Engineer: The target is a late competence development ComFB family protein from Cyanobacteriota.
Target sequence: MSFINKPVPHYLNAMEQLAIEEIEQQLEKLPKNIAQSINKHEAIAYTLNRLPPLYATTLEGYSWQQQRARETLKDLISKAASWGIKAAQRKRKACSYGSATTF
The starting binder is an antibody Fv, heavy chain (H:) and light chain (L:): VH: QVQLQETGGGLVQPGASMKLSCKASGFTFTTYDFYWVRQRPGQGLEWVAWIPTDFDTSDYNDKVKGRATITRDTSSNTAYLQMSSLTSEDTAVYYCARENLTATYWGQGTTVTVSS VL: DIVLTQTPLTLPVSPGQRATISCRASQSLSGTSASFLQWYQQKPGQPPKLLVYWGSKLASGVPARFSGSGSGTDFTLTIHPVEPEDFATYFCQQLDSIPYTFGGGTKLEIK

Folding the sequences together gives this model.
């Protein structure tokens, strides 16, 4: 249980779970040594920045947004995840030491 | 409507440097990648450089690696291509492009002519 | 780098006929539900114009006589029927892996 004195946000982006699931599925299809070299959080960030946000404030709204996105945005999510994985892979190869302190 | 305008072309001497600009307008709230693609006279399209708008990384065609730098300025919505040690093989129309997963937008191109 | 090989280099065709242009990739371009391949038309003195994205989706404003098909490493652009304004050079481009390479082009010529 987190600190009880802070309000818990009551809005979630339904796209986050969809993007994470797709990235994980695509990483599973790569050779293990390649998949292990990819910064998953950078892949997720790249992917989410190119996908529409799907915020909801209720479980019903969240479920509706996820269901609609699975039906209508699957190709977009798949392409964005593919690019996110490639972008994270290229950043590591370039040795980008300009990376900020991570969260 | 997204539009791209390249500037900075013209006649340059061999061995000189150039800096091309690509200004995007028709603003959207999408994140995308900038590309430079060139086309030498009578030839096909050749990718030159790439830079995403949200990461500090870039990549280059091996033919220009070491003498090319792609940058961006997010405050002006502009991408740049700087190249040094120009030769006649760099004579081309240089296009800027933006890719956002569902579309690719191209500028009209700027012509660079490297001659003695 | 992914190599895209286009055939034929030159395709003579008469208006009204079917034109078929092939693009073969050095590795699969297929994702889960789409192919990461695009087709462009280019006329002299003009930038490339997007015709097909994701392997088979027509870009906005592109006539239905254009179609893209294929998966994996083998892709096809079909024009049927060919109209006089379709004589141009056609390029494929892969968007699976950076660098986003192009095919060498196919020039569609009047027979």
């Amino acid at each position: 249980m987190s600190f009880i004195n802070k309000p818990v946000p009551h809005y979630l982006n339904a796209m986050e779970q969809l993007a994470i699931e797709e990235i994980e599925q695509q990483l599973e299809k790569l050779p293990k040594n390649i998949a292990q070299s990819i910064n998953k959080h950078e892949a997720i960030a790249y992917t989410l920045n190119r996908l529409p946000p799907l915020y909801a404030t209720t479980l019903e709204g969240y479920s509706w947004q996820q269901q609609r996105a699975r039906e209508t945005l699957k190709d977009l999510i798949s392409k964005a995840a593919s690019w996110g994985i490639k972008a994270a892979q290229r950043k590591r190869k370039a040795c980008s030491y300009g990376s900020a302190t991570t969260f | 409507q997204v539009q791209l305008q390249e500037t900075g072309g013209g006649l340059v001497q061999p061995g000189a440097s150039m800096k091309l600009s690509c200004k995007a307008s028709g603003f959207t709230f999408t994140t995308y990648d900038f590309y430079w693609v060139r086309q030498r006279p009578g030839q096909g399209l050749e990718w030159v450089a790439w830079i995403p708008t949200d990461f500090d990384t870039s990549d280059y065609n091996d033919k220009v690696k070491g003498r090319a730098t792609i940058t961006r300025d997010t405050s002006s919505n502009t991408a740049y291509l700087q190249m040094s040690s120009l030769t006649s093989e760099d004579t081309a129309v240089y296009y800027c492009a933006r890719e956002n997963l569902t579309a690719t937008y191209w500028g009209q191109g700027t012509t660079v002519t490297v001659s003695s | 780098d992914i190599v895209l090989t286009q055939t034929p280099l030159t395709l003579p065709v008469s208006p009204g006929q079917r034109a078929t242009i092939s693009c073969r990739a050095s590795q699969s371009l297929s994702g889960t539900s789409a192919s990461f391949l695009q087709w462009y038309q280019q006329k002299p003195g003009q930038p490339p114009k997007l015709l097909v994205y994701w392997g088979s989706k027509l870009a906005s404003g592109v006539p239905a006589r254009f179609s893209g098909s294929g998966s994996g490493t083998d892709f096809t652009l079909t024009i049927h029927p060919v109209e006089p304004e379709d004589f141009a050079t056609y390029f494929c481009q892969q968007l699976d892996s950076i660098p986003y390479t192009f095919g060498g082009g196919t020039k569609l010529e009047i027979k």

Analyst: Every structure here, and every verdict on binding, is computed rather than measured in an experiment.

Engineer: Take H:D59G first, numbering sequentially along each chain. H:Asp59 sits in CDR-H2 and forms a salt bridge with target Arg90. What does the mutant do?

Analyst: It is less likely to bind, by the model, so the starting design remains the template. The mutant has no reliable predicted placement, so its new contacts are unknown. Glycine has no side chain and so no charge to offer Arg90, which probably accounts for the loss.

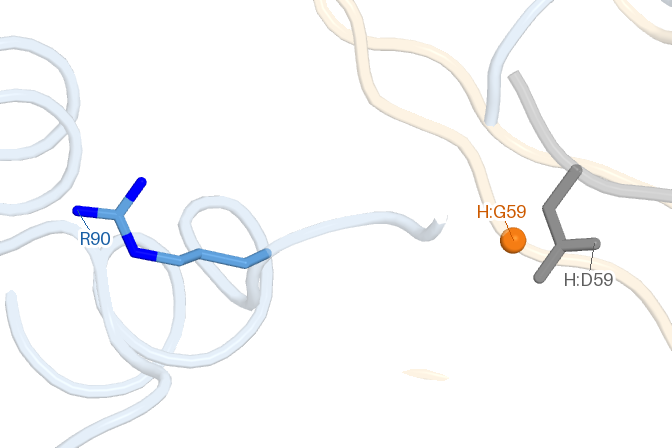
H:D59G in close-up, with the old side chain in gray, the new one in orange and target Arg90 in blue. The close-ups each come from a single predicted structure, whose polar contacts are dashed; the discussion ignores those that don't recur across predictions.

Engineer: Next is H:T31L, in CDR-H1. The threonine side chain hydrogen-bonds to the backbone of target Asn49 and packs against Asn49 and Arg50.

Analyst: The edit is predicted to weaken binding, and the template is unchanged. Again the model gives no trustworthy pose for the mutant. Leucine is similar in size but cannot make a side-chain hydrogen bond, so losing that bond is a plausible cause.

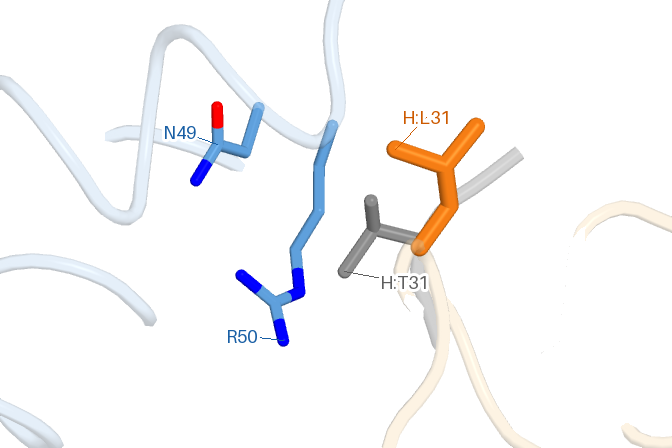
H:T31L laid onto the earlier design's pose, with target Asn49 and Arg50.

Engineer: Nearby in CDR-H1, H:Asp33 hydrogen-bonds to target Tyr46 and forms a salt bridge with target Arg50. The edit is H:D33S.

Analyst: This mutant is expected to be a much weaker binder, and the template stays put. Its contacts can't be read with confidence. Serine is polar but uncharged, so the likely cost is the lost charge pairing with Arg50.

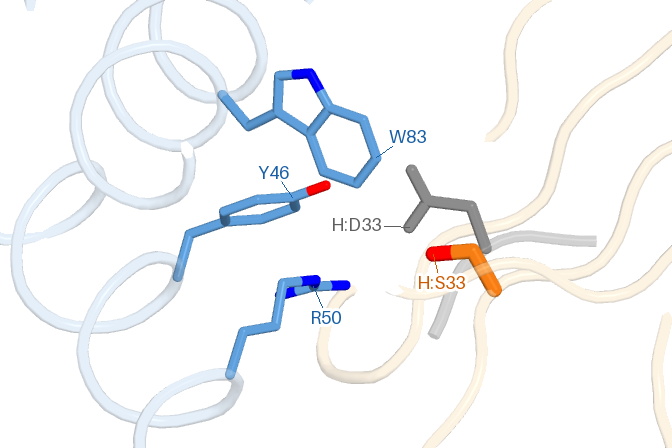
H:D33S laid onto the earlier design's pose, with target Tyr46, Arg50 and Trp83.

Engineer: Now CDR-H3, with H:L101A. H:Leu101 packs on target Arg50, Leu76, Lys79, Ala80 and Trp83, and its backbone hydrogen-bonds to Lys79.

Analyst: The model calls it damaging: the mutant is predicted to bind less well than the template, which is kept. No dependable pose shows what alanine touches. Alanine is also hydrophobic but much smaller, so it probably fills less of the space among those residues.

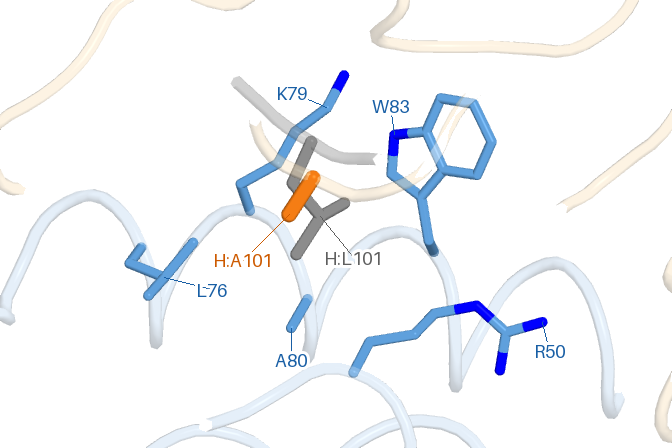
H:L101A with target Arg50, Leu76, Lys79, Ala80 and Trp83.

Engineer: Back to H:Asp33, with its hydrogen bond to target Tyr46 and salt bridge to Arg50. This time the edit is H:D33N, which keeps the size and polarity but drops the charge.

Analyst: By the model, this mutant is far less likely to bind, and the template holds. Its placement is too uncertain to list contacts. Since asparagine is so close to aspartate in shape, the result suggests that the negative charge itself matters opposite Arg50.

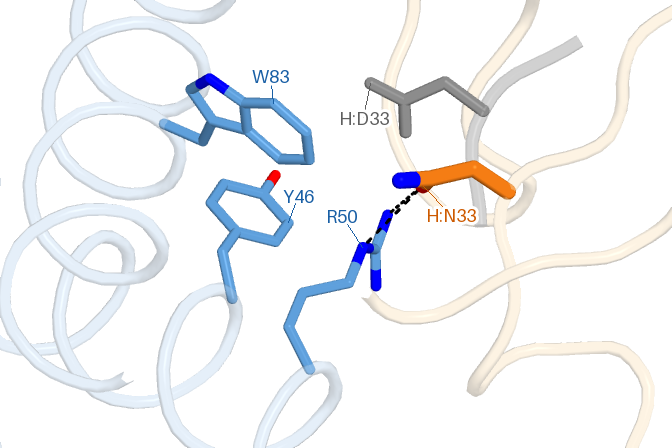
H:D33N with target Tyr46, Arg50 and Trp83.

Engineer: On the light chain, L:Phe36 in CDR-L1 packs on target Lys79 and Ser82. What about L:F36H?

Analyst: It is expected to be a weaker binder, so the template is not replaced. The new histidine's contacts are unresolved. Histidine is aromatic too, but smaller and more polar, which may make it a poorer packing partner here.

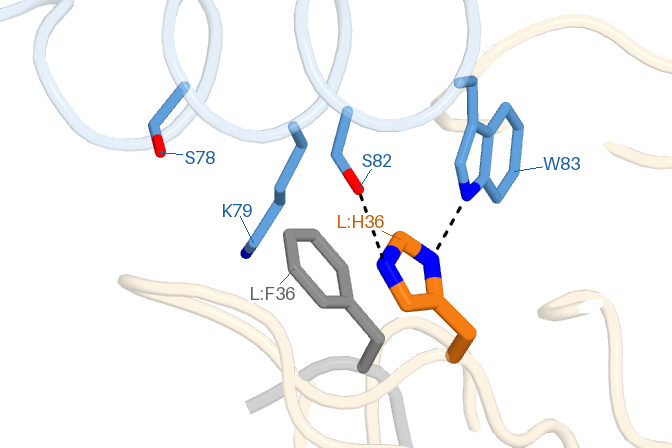
L:F36H with target Ser78, Lys79, Ser82 and Trp83.

Engineer: H:T31D returns to the threonine that hydrogen-bonds to the backbone of target Asn49 and packs on Asn49 and Arg50. Aspartate puts a negative charge near that arginine.

Analyst: Even so, the edit is predicted to be damaging, and the template carries on as before. There is no firm pose for the mutant. A charge near Arg50 might have looked favorable, and the known contacts don't explain why it isn't.

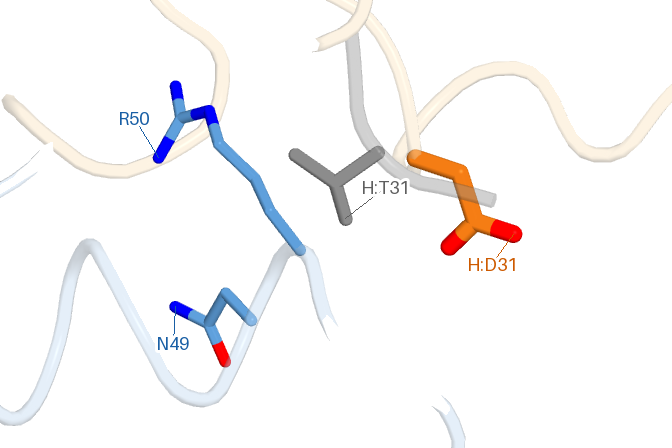
H:T31D with target Asn49 and Arg50.

Engineer: And H:T31Y, at the same place? Tyrosine keeps a hydroxyl but adds a large aromatic ring.

Analyst: That mutant is also less likely to bind, by the model, and the template remains. Its new contacts are not defined. A hydroxyl alone evidently doesn't satisfy the model at this position; the extra bulk may be the problem.

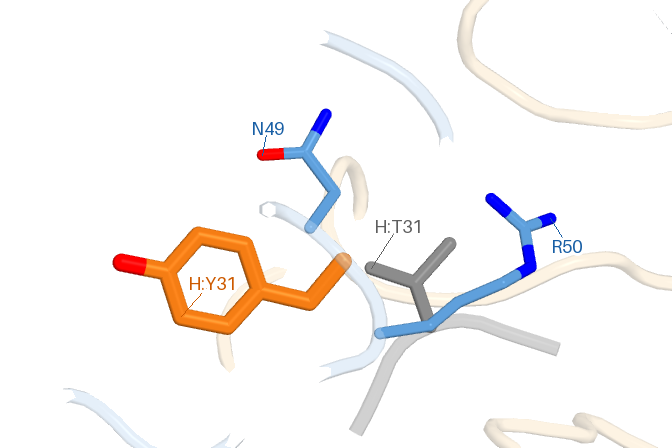
H:T31Y with target Asn49 and Arg50.

Engineer: L:A34R is in CDR-L1, where L:Ala34 packs on target Asp75. The edit swaps a small neutral side chain for a long, positive one.

Analyst: This edit is predicted to strengthen binding, and the mutant becomes the template. L:Arg34 forms a salt bridge with Asp75, its side chain hydrogen-bonds to the backbone of Thr72, its own backbone hydrogen-bonds to Asp75, and it packs on Asp75 and Leu76. Opposite charges probably help. The whole binder also shifts, though: the backbones of L:Thr32 and L:Ser33 now hydrogen-bond to Asp75 and H:Thr57 packs on Ala87, while H:Leu101 loses its backbone bond to Lys79 and its packing on Leu76, and L:Trp54 leaves Asp75.

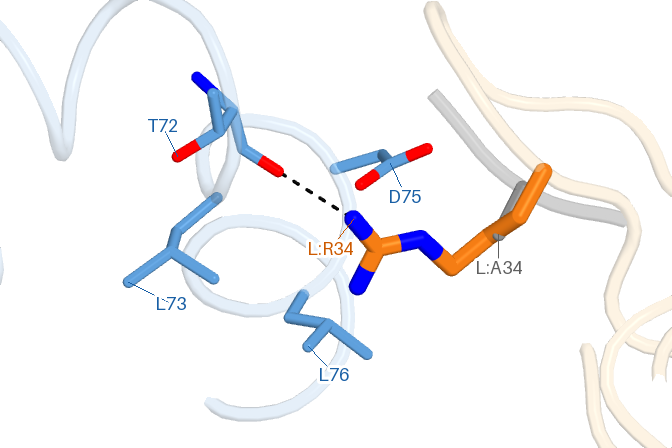
L:A34R, with the old binder laid onto the new pose, and target Thr72, Leu73, Asp75 and Leu76.

Engineer: With L:Arg34 in place, consider L:G31I in the same loop. L:Gly31 makes only slight contact with target Asp75.

Analyst: The edit is predicted to be tolerated, with binding about the same, so it is not carried forward. L:Ile31 packs on Asp75 and Lys79, and H:Trp50, H:Asp54 and H:Phe55 pick up packing on Arg90, Tyr46 and Ala88 respectively. Against that, L:Thr32 and L:Ser33 lose their backbone hydrogen bonds to Asp75, and H:Thr57 leaves Ala87. The added hydrophobic contact may simply be offset by those losses.

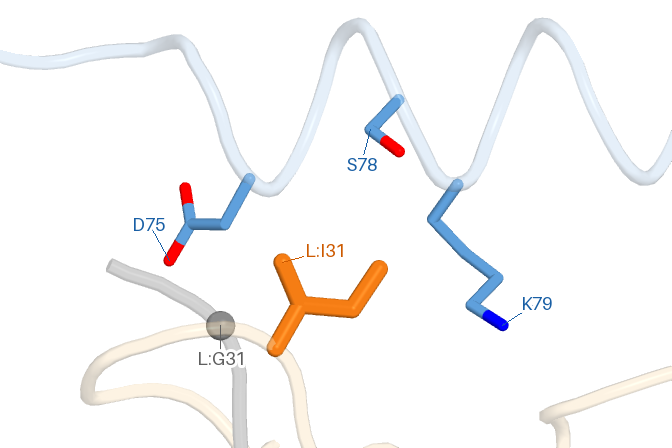
L:G31I with target Asp75, Ser78 and Lys79.

Engineer: H:F55W is in CDR-H2. In the current template H:Phe55 packs on target Glu42, Tyr46 and Ala87.

Analyst: The mutant is expected to be a weaker binder, leaving the template as it was. The model doesn't settle on a pose for it. Tryptophan is aromatic like phenylalanine but larger, so it may be too big for this spot.

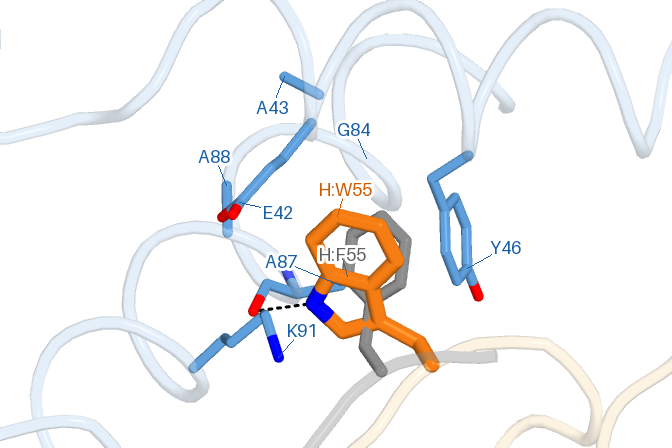
H:F55W with target Glu42, Ala43, Tyr46, Gly84, Ala87, Ala88 and Lys91.

Engineer: In CDR-L3, L:Asp96 forms a salt bridge with target Lys79, and its backbone hydrogen-bonds to the same residue. The edit is L:D96L.

Analyst: It is predicted to be severely damaging, and the template stands. The mutant's contacts can't be trusted. Leucine replaces a negative charge with a greasy side chain, so the lost attraction to Lys79 is the likely cause.

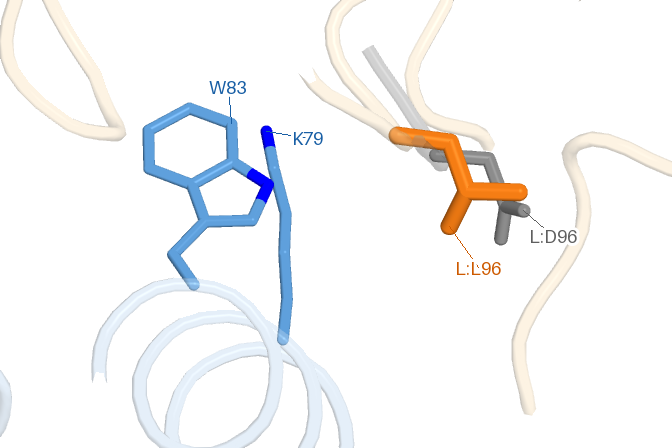
L:D96L with target Lys79 and Trp83.

Engineer: H:D33M tries a long hydrophobic side chain in CDR-H1. In this template H:Asp33 hydrogen-bonds to target Tyr46, packs on it, and keeps its salt bridge with Arg50.

Analyst: Binding is predicted to weaken greatly, and the template does not change. No clear pose emerges. Methionine, like serine and asparagine before it, lacks the negative charge, and all of them fare badly in the predictions.

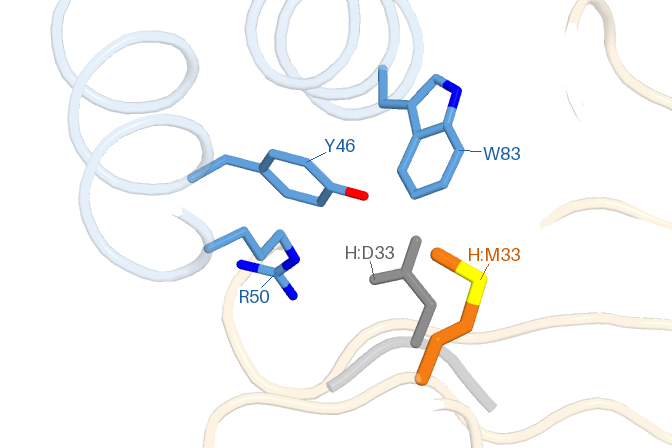
H:D33M laid onto the earlier design's pose, with target Tyr46, Arg50 and Trp83.

Engineer: What of L:I98F in CDR-L3? L:Ile98 packs on target Trp83.

Analyst: This one is more likely to bind, by the model, and it takes over as the template. L:Phe98 packs on both Trp83 and Lys86. H:Trp50 also reaches Lys86, and L:Ser30 gains a hydrogen bond to Lys79, while H:Leu101 and L:Leu95 give up packing on Trp83 and L:Arg34 gives up packing on Leu76. The larger aromatic side chain probably covers more of the surface around Trp83.

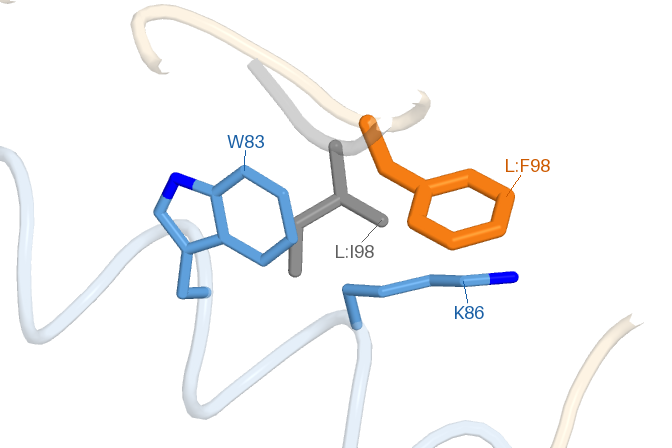
L:I98F with target Trp83 and Lys86.

Engineer: H:P52Y is in CDR-H2, where H:Pro52 packs on target Tyr46.

Analyst: The mutant is expected to be a far weaker binder, and the template is retained. Its interface is not reliably modelled. Tyrosine is much bulkier than proline, so crowding is a reasonable guess, but not one the contacts can confirm.

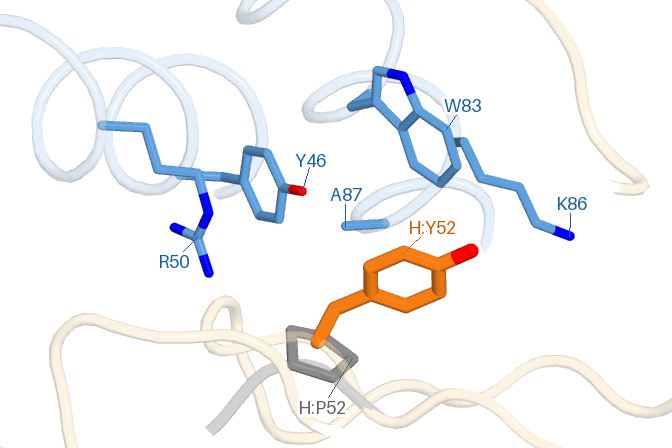
H:P52Y laid onto the earlier design's pose, with target Tyr46, Arg50, Trp83, Lys86 and Ala87.

Engineer: H:F55L revisits CDR-H2 with a smaller, non-aromatic side chain. H:Phe55 now packs on target Glu42, Ala45 and Tyr46.

Analyst: The edit is predicted to be advantageous, and this mutant is the new template. H:Leu55 keeps its packing on Glu42 and Tyr46 and trades Ala45 for Ala87. A compact hydrophobic side chain may suit this spot better than a large ring, which fits the weaker prediction for tryptophan.

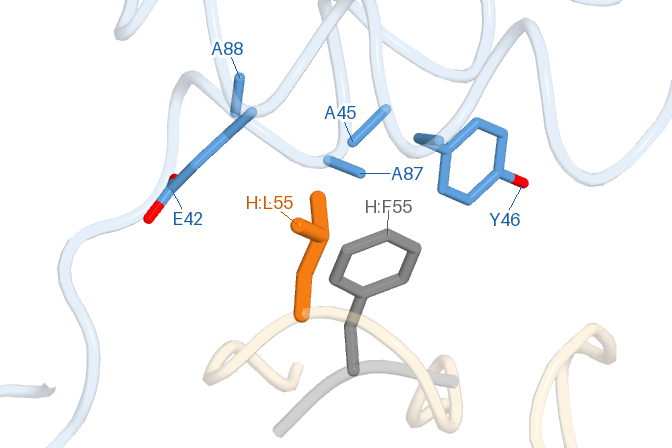
H:F55L with target Glu42, Ala45, Tyr46, Ala87 and Ala88.

Engineer: Then H:L55N, at that same position. H:Leu55 packs on target Glu42, Tyr46 and Ala87, and asparagine is about as large but polar.

Analyst: Binding is predicted to weaken, so leucine stays in the template. H:Asn55 still packs on Tyr46 and Ala87, and its side chain hydrogen-bonds to the backbone of Ala87, but packing on Glu42 goes. Elsewhere, L:Arg34 regains its salt bridge with Asp75 and L:Trp54 packs on Leu76, while L:Thr32 loses its backbone bond to Asp75. The new hydrogen bond apparently doesn't repay the loss of a hydrophobic side chain.

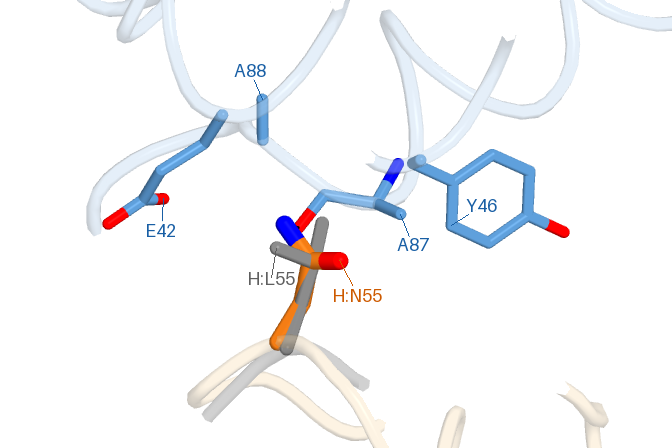
H:L55N with target Glu42, Tyr46, Ala87 and Ala88.

Engineer: L:D96G takes the side chain off L:Asp96, which has the salt bridge and backbone hydrogen bond to target Lys79.

Analyst: By the model, the mutant is much less likely to bind, and the template survives. L:Gly96 only grazes Lys79 and Trp83, and L:Ser30 loses its hydrogen bond to Lys79. H:Tyr35 gains packing on Trp83, H:Leu101 on Arg50, and L:Arg34 a salt bridge with Asp75, yet none of this makes up the difference. As with leucine, the missing negative charge opposite Lys79 is the likely reason.

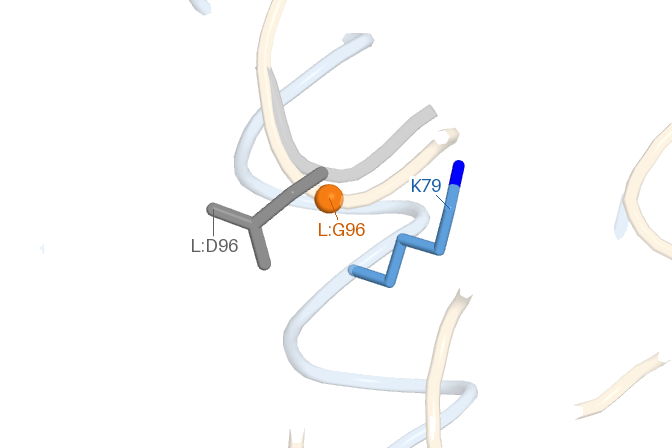
L:D96G with target Lys79.

Engineer: Which design is the overall best, then?

Analyst: It is the current template, which carries L:A34R, I98F on the same chain, and H:F55L. It is predicted to be a far stronger binder than the starting design, and its modelled interface is confident.
Final sequence: VH: QVQLQETGGGLVQPGASMKLSCKASGFTFTTYDFYWVRQRPGQGLEWVAWIPTDLDTSDYNDKVKGRATITRDTSSNTAYLQMSSLTSEDTAVYYCARENLTATYWGQGTTVTVSS VL: DIVLTQTPLTLPVSPGQRATISCRASQSLSGTSRSFLQWYQQKPGQPPKLLVYWGSKLASGVPARFSGSGSGTDFTLTIHPVEPEDFATYFCQQLDSFPYTFGGGTKLEIK

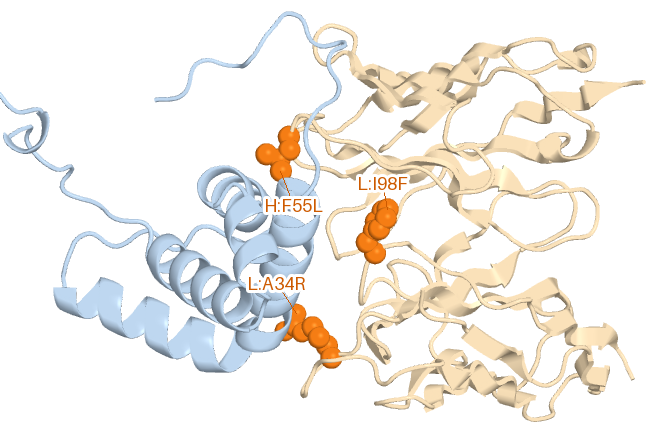
The whole final complex, with the target in pale blue, the binder in pale orange and the side chains that differ from the start as orange spheres.

Engineer: What does this target want from a binder?

Analyst: Above all, the predictions favor negative charges facing its positive residues. H:Asp33 opposite Arg50 and L:Asp96 opposite Lys79 look least replaceable: every substitution tried at either is predicted to be much worse. H:Asp59 also favors its charge, though its partner is Arg90 at the start and Lys86 in the final model.

Near Asp75, the predictions favor a long, positive side chain at L:34. The arginine's salt bridge comes and goes between models, and its arrival moves the whole binder, so the benefit can't be pinned on that one contact. In the final model it bonds to the backbone of Thr72 and to Asp75.

Around Trp83, they favor hydrophobic side chains with some size: leucine over alanine at H:101, and phenylalanine over isoleucine at L:98. L:Phe36, beside Lys79, is favored over histidine. At H:55, near Tyr46 and Ala87, a mid-sized hydrophobic leucine does better than phenylalanine or asparagine, and tryptophan does worse than phenylalanine.

What to avoid is removing those acids, adding bulk at H:Pro52, or replacing H:Thr31, where leucine, aspartate and tyrosine are all predicted to be worse for reasons not fully clear. L:Gly31 looks more forgiving, at least toward isoleucine.